# Reshaping a helical minibinder against a grass heat shock factor binding protein

A lone phenylalanine stood out at the binding site of heat shock factor binding protein from grasses (Poaceae). It was the only aromatic residue in a long helical stripe of methionines, isoleucines and leucines, bordered by charged side chains.

Target sequence: MDSEPSSQNPTDMTAFVQNLLGQMQTRFESMSQNIVSKIDEMGTKIDELEQSINDLKAEMGTEMPTKKPEEAKPADSA

The starting minibinder had 77 residues and met this stripe with two helices.

Starting sequence: SEIEELKRAINREIGAVRRAKRKWIREVSELGERVEASGSPKAARKMRKLNRQLKEVVKTADEIVQGQYDGLDKFNQ

Computed backbone of the complex, before any changes:
């Protein structure tokens, strides 16, 4: 059986390859979208983890958080 | 080529995710040792919640790594 456009028209072969590459890029972009979504999910879980770590440290009295957006004690507030 | 550059970028991201996973595991483990030393029942309960949250982070990190390997596999097809 004869092959499709293997040597019949260079423009047809170029368009065929370009279309195939475009399909591969679309598939990769779809997979990247899933990865980006998982990274966002991981970021949310890490934020919750950090809150729990800070809460646990406060329970043990081992950390005085400076996490109020302002300083609890300026350089010379004494 | 652009395809090879993309493969290198994906491999760098896999490494970064694995390194972050190890870092969180180490930090939570060190905190657990301090909780045990404290003897505080309240801290122990919060530590169990923290370990559960760490498991979720590790699971999501593993899913990210698996998804990136699946993407690399498609490129090698």
């Amino acid at each position: 059986m004869d092959s499709e456009p293997s040597s019949q028209n260079p423009t047809d072969m170029t368009a065929f390859v370009q279309n195939l590459l475009g399909q591969m890029q679309t598939r990769f972009e779809s997979m990247s979208q899933n990865i980006v979504s998982k990274i966002d999910e991981m970021g949310t879980k890490i934020d919750e983890l950090e809150q729990s770590i800070n809460d646990l440290k406060a329970e043990m009295g081992t950390e005085m958080p400076t996490k109020k957006p302002e300083e609890a004690k300026p350089a010379d507030s004494a | 080529s652009e395809i090879e550059e993309l493969k290198r970028a994906i491999n760098r991201e896999i490494g970064a995710v694995r390194r972050a996973k190890r870092k969180w595991i180490r930090e939570v483990s060190e905190l657990g040792e301090r909780v045990e030393a404290s003897g505080s029942p309240k801290a122990a309960r919060k530590m169990r919640k923290l370990n559960r949250q760490l498991k979720e982070v590790v699971k999501t990190a593993d899913e990210i790594v698996q998804g990136q390997y699946d993407g690399l596999d498609k490129f090698n097809q």

Each candidate carried one substitution and was compared with the working design, meaning the best design up to that point. Every gain, loss and unchanged result described here was computed rather than measured, as were the structures.

## 1. I64Y

Computed binding went down with I64Y, in the binder's second helix. The isoleucine had nestled against target K38, I39 and M42, whereas the tyrosine candidate could not be positioned reliably. A large ring with a polar tip may have fitted poorly in a space suited to a compact, branched side chain.

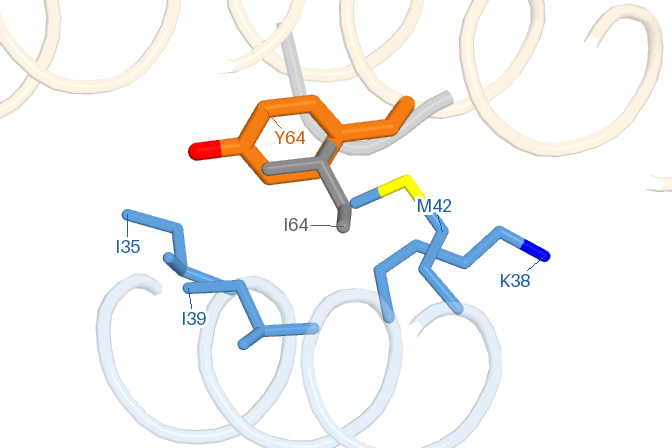
I64Y beside target I35, K38, I39 and M42, with the old side chain gray, the new one orange and target residues blue. Throughout, dashed lines are the polar contacts of just the one model drawn; only those that persist from model to model count as bonds in the text.

## 2. L50F

L50F, also in helix 2, made the design less likely to bind, by the model. Leucine had rested against target L49, S52 and I53, and no dependable arrangement emerged with phenylalanine. Both side chains are hydrophobic, so the ring's size or shape was the likelier problem.

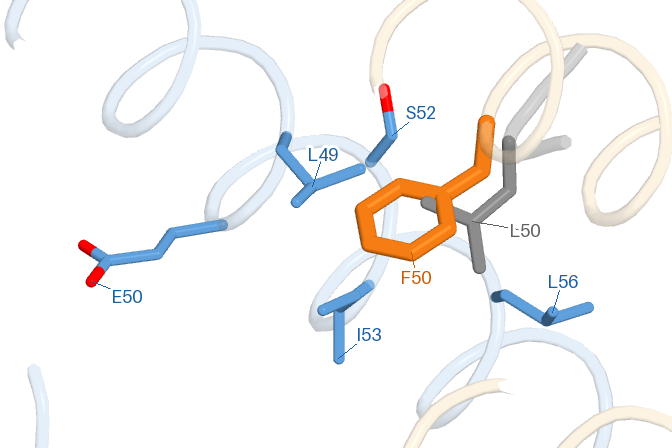
L50F overlaid on the earlier design's pose, near target L49, S52, I53 and L56.

## 3. G67S

G67S left computed binding about the same. This helix 2 glycine had only grazed target M31. Serine also reached N34, I35 and K38, but just as faintly, and it was not kept.

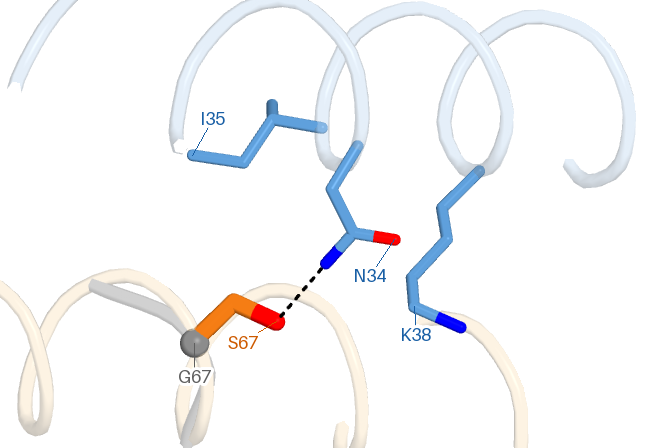
G67S near target N34, I35 and K38, with the old binder overlaid on the new pose.

## 4. I64M

With I64M, computed binding fell. The isoleucine's contacts with target K38, I39 and M42 gave way to an uncertain placement. Taken with the tyrosine result, this suggested that the position needed isoleucine's branched shape as well as its hydrophobicity.

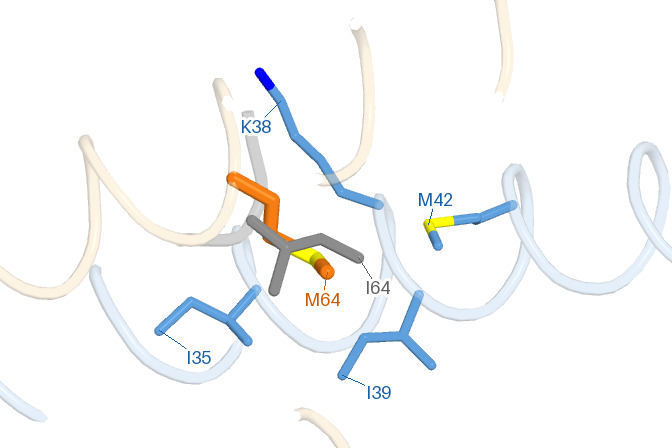
I64M beside target I35, K38, I39 and M42.

## 5. F75W

The F75W candidate was about as likely to bind as the working design, by the model. Near the end of helix 2, phenylalanine had lacked a consistent partner, while tryptophan lay against target M24. Binder V17 also met target M42. The added contacts brought no clear benefit, and F75 stayed.

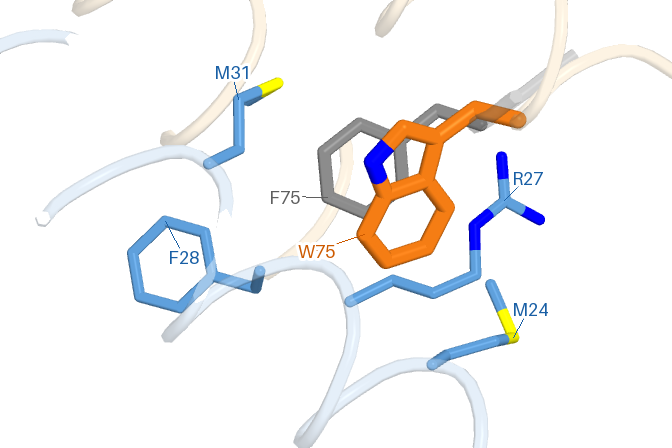
F75W near target M24, R27, F28 and M31, with the old binder overlaid on the new pose.

## 6. T60E

T60E lowered computed binding. Threonine, midway along helix 2, had sat against target M42, and the glutamate candidate had no trustworthy placement. Bringing a charge to the hydrophobic stripe may have been costly, because charged groups resist losing their surrounding water. The starting sequence remained the working design.

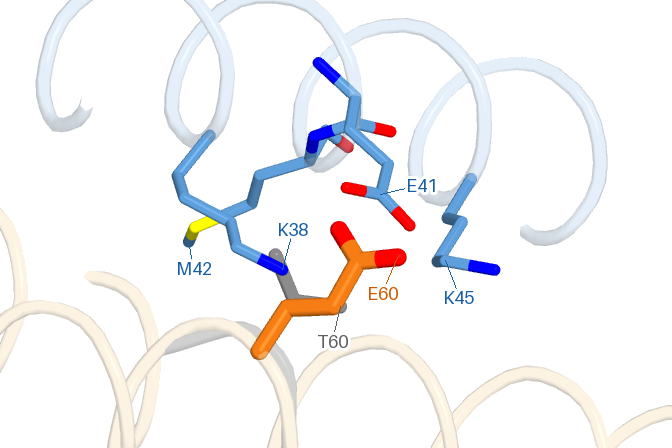
T60E overlaid on the earlier design's pose, near target K38, E41, M42 and K45.

## 7. W24Y

Computed binding went up with W24Y, in helix 1. Tryptophan had covered target I46, L49, E50 and I53. Tyrosine retained the first three and formed a hydrogen bond to E50. Elsewhere, binder V17 settled against target M42, and binder E27 formed a salt bridge with target K57.

Tyrosine plausibly suited the stripe's edge, offering a ring to the hydrophobic residues and a hydroxyl to the neighbouring acid. W24Y entered the working design.

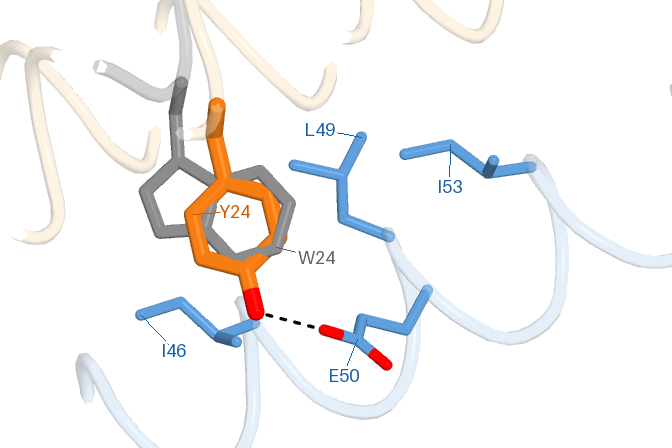
W24Y beside target I46, L49, E50 and I53.

## 8. K42R

K42R made little difference to computed binding. At the start of helix 2, lysine and arginine each leaned on target E59 and formed a salt bridge with it. Either positive group apparently served, so lysine remained.

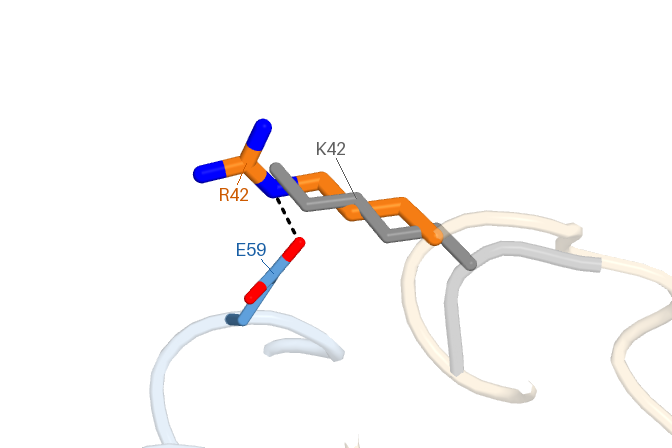
K42R beside target E59.

## 9. M47L

After M47L, computed binding held steady. In the working design, this helix 2 methionine only brushed target L56, while leucine made fuller contact. Exchanging one hydrophobic side chain for another offered no clear advantage, and M47 was retained.

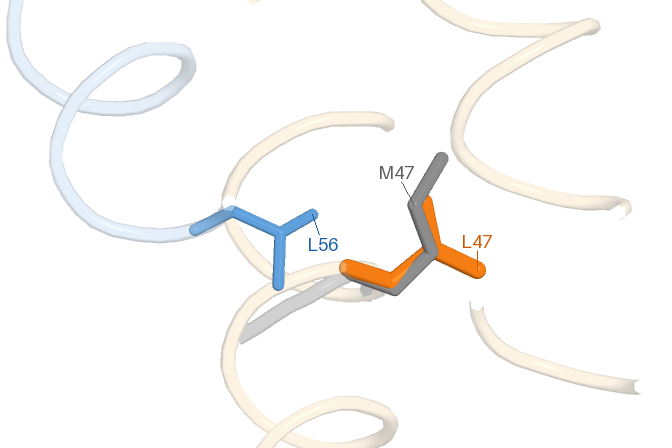
M47L near target L56, with the old binder overlaid on the new pose.

## 10. A43L

By the model, A43L left the design about equally likely to bind. Alanine, early in helix 2, had scarcely reached target L56, whereas leucine lay against L56, E59 and M60. The contacts did not explain why this wider coverage brought no gain. Alanine stayed.

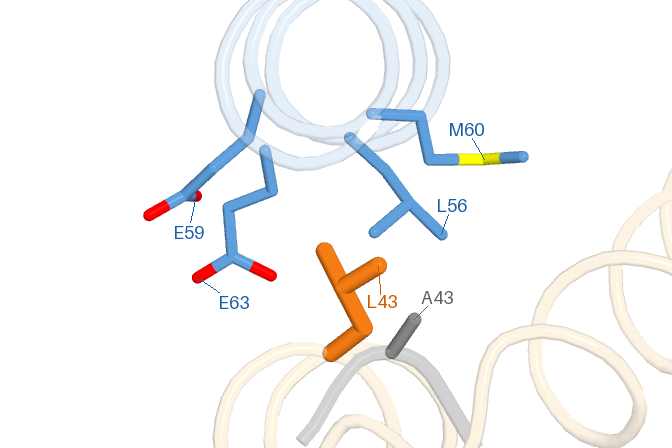
A43L beside target L56, E59, M60 and E63.

## 11. K74F

K74F made the design more likely to bind, by the model. Late in helix 2, lysine had held its positive charge close to that of target R27. Phenylalanine instead packed against target M24 and F28.

The substitution probably both relieved repulsion and buried hydrophobic surface, although this candidate could not separate the two effects. K74F joined W24Y in the working design.

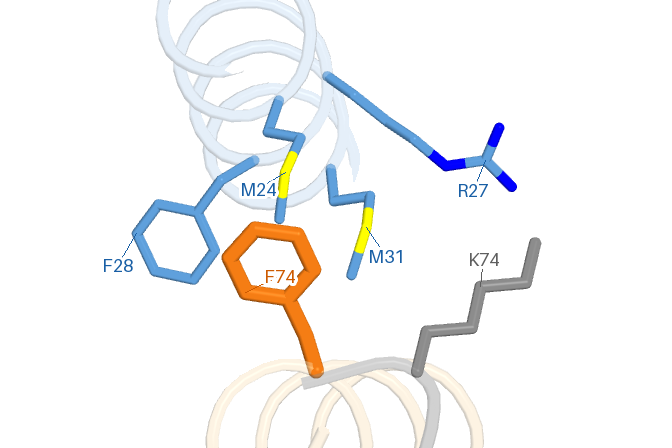
K74F beside target M24, R27, F28 and M31.

## 12. K49R

Computed binding was essentially unchanged by K49R. The helix 2 lysine had skimmed target S52, and arginine found no lasting partner. The position seemed peripheral to the interface, and the substitution was set aside.

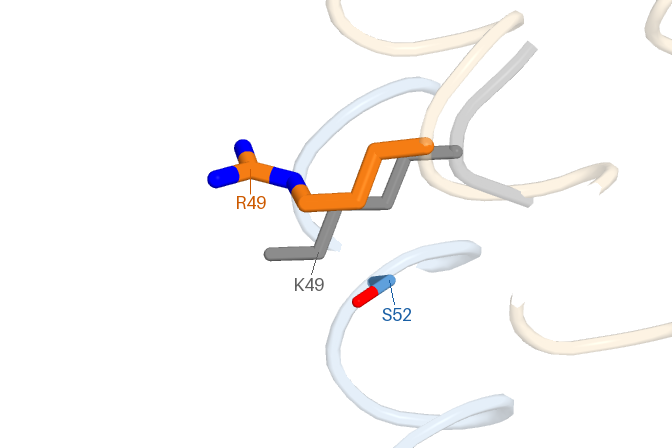
K49R near target S52.

## 13. L50V

L50V kept computed binding at about the same level. Valine preserved leucine's contacts with target S52 and I53 but lost L49. Meanwhile, binder A43 gained contact with target M60, and binder Y24 lost a contact it had by then made with target I53.

Alongside L50F, this suggested that the position tolerated a smaller aliphatic side chain more readily than a bulky ring. Leucine was retained.

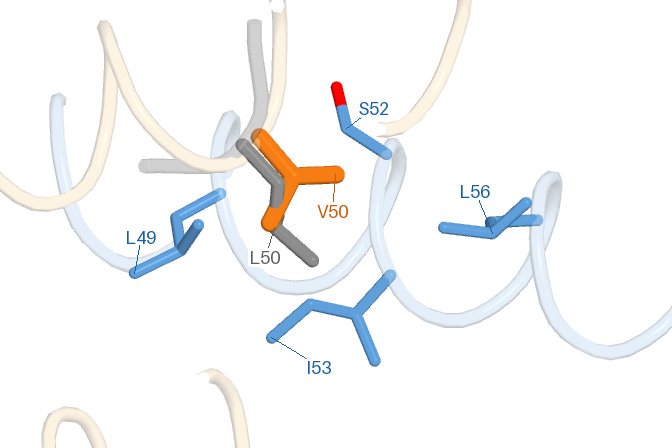
L50V beside target L49, S52, I53 and L56.

## 14. G71L

With G71L, computed binding rose. Glycine had made only glancing contact with target M31, while leucine fitted against F28, M31 and I35. Binder F74, a turn further along helix 2, also came to rest on target R27.

Leucine likely filled an empty space over the hydrophobic stripe. It also favors helices more than glycine does, which may have steadied this segment. G71L was carried forward with W24Y/K74F.

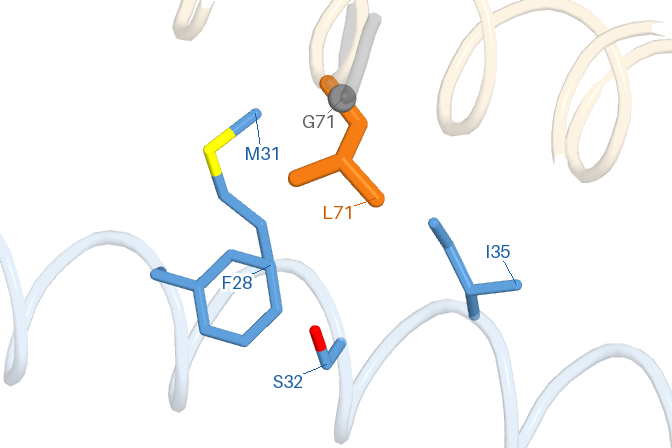
G71L beside target F28, M31, S32 and I35.

## 15. K42A

K42A had no clear effect on computed binding. Alanine gave up lysine's salt bridge with target E59 and hardly reached that residue. The bridge therefore appeared dispensable, perhaps because binder K46 also paired with target E59. The working design kept K42.

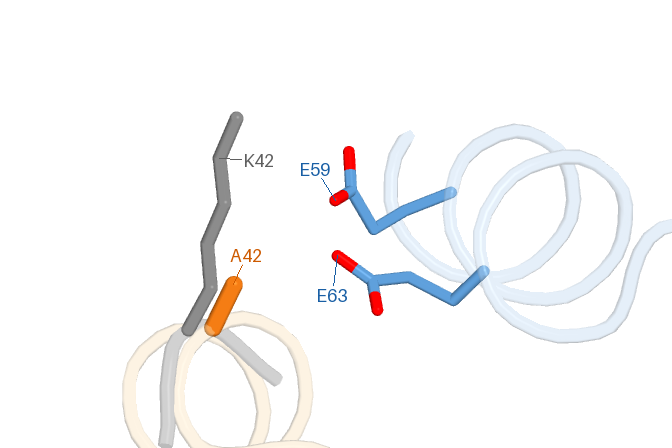
K42A near target E59 and E63.

## 16. F75Q

The model rated F75Q about as likely to bind as the working design. Binder F75 now lay against target F28, and glutamine did the same. Since a polar side chain served comparably, a ring seemed unnecessary here. The substitution was not adopted.

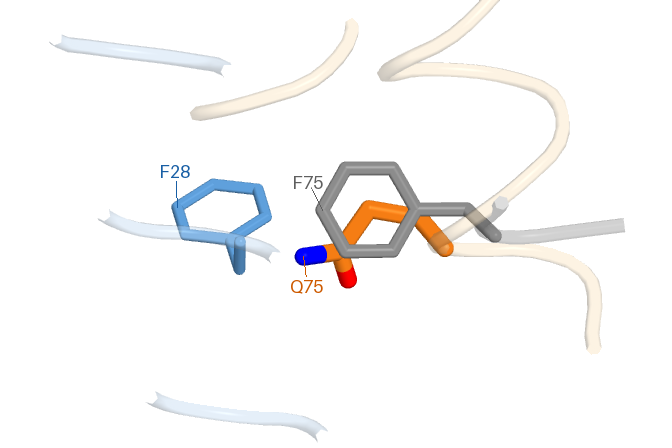
F75Q beside target F28.

## 17. E27D

Computed binding stayed roughly level with E27D, in helix 1. Glutamate had touched target I53 and formed a salt bridge with K57, while the shorter aspartate maintained neither contact. Salt bridges exposed to water often contribute little, which may explain the tolerance. E27 remained.

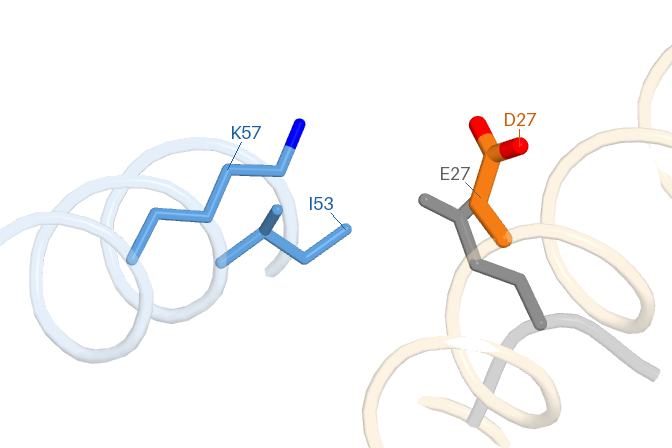
E27D near target I53 and K57.

## What the target wanted from a binder

The best design overall carried W24Y/G71L/K74F. By the model, it was far more likely to bind than the start, and its interface was predicted with confidence.

Final sequence: SEIEELKRAINREIGAVRRAKRKYIREVSELGERVEASGSPKAARKMRKLNRQLKEVVKTADEIVQGQYDLLDFFNQ

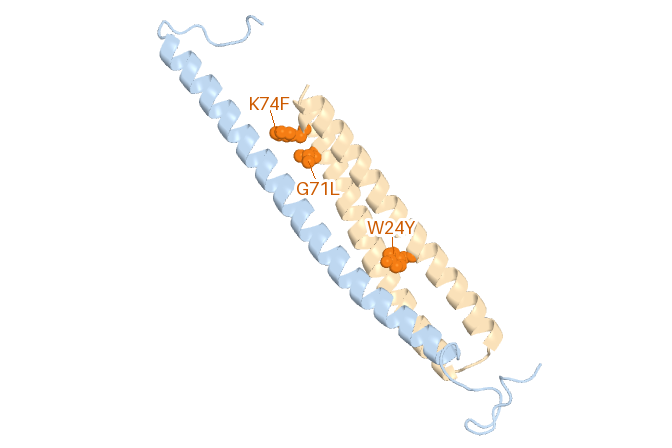
The whole final complex, with the target pale blue, the binder pale orange and side chains that differ from the start as orange spheres.

The predictions favored hydrophobic cover along the length of the target's stripe. Binder L71 and F74 covered the patch around target F28 and M31. In the middle, binder V17, T60, A61 and I64 gathered around target M42. Further along, binder Y24, L50 and V57 lay over the stretch from target I46 to I53, and binder L31, V35 and M47 met target L56.

Polar partners lined the borders. Tyrosine was preferred to tryptophan at binder position 24, where it hydrogen-bonded to target E50. Binder K46 paired with target D55 and E59, while binder E56 and E63 paired with target K45 and K38, respectively, though these three binder positions were never varied. Binder positions 27, 42, 43, 47, 49, 67 and 75 were indifferent to the substitutions tried.

For the binder, the predictions thus favored tyrosine at 24, a modest aliphatic side chain at 50, threonine at 60, isoleucine at 64, and substantial hydrophobic side chains at 71 and 74. They argued against bulky rings at 50 or 64, methionine at 64, glutamate at 60, a bare glycine at 71, and lysine at 74 facing target R27.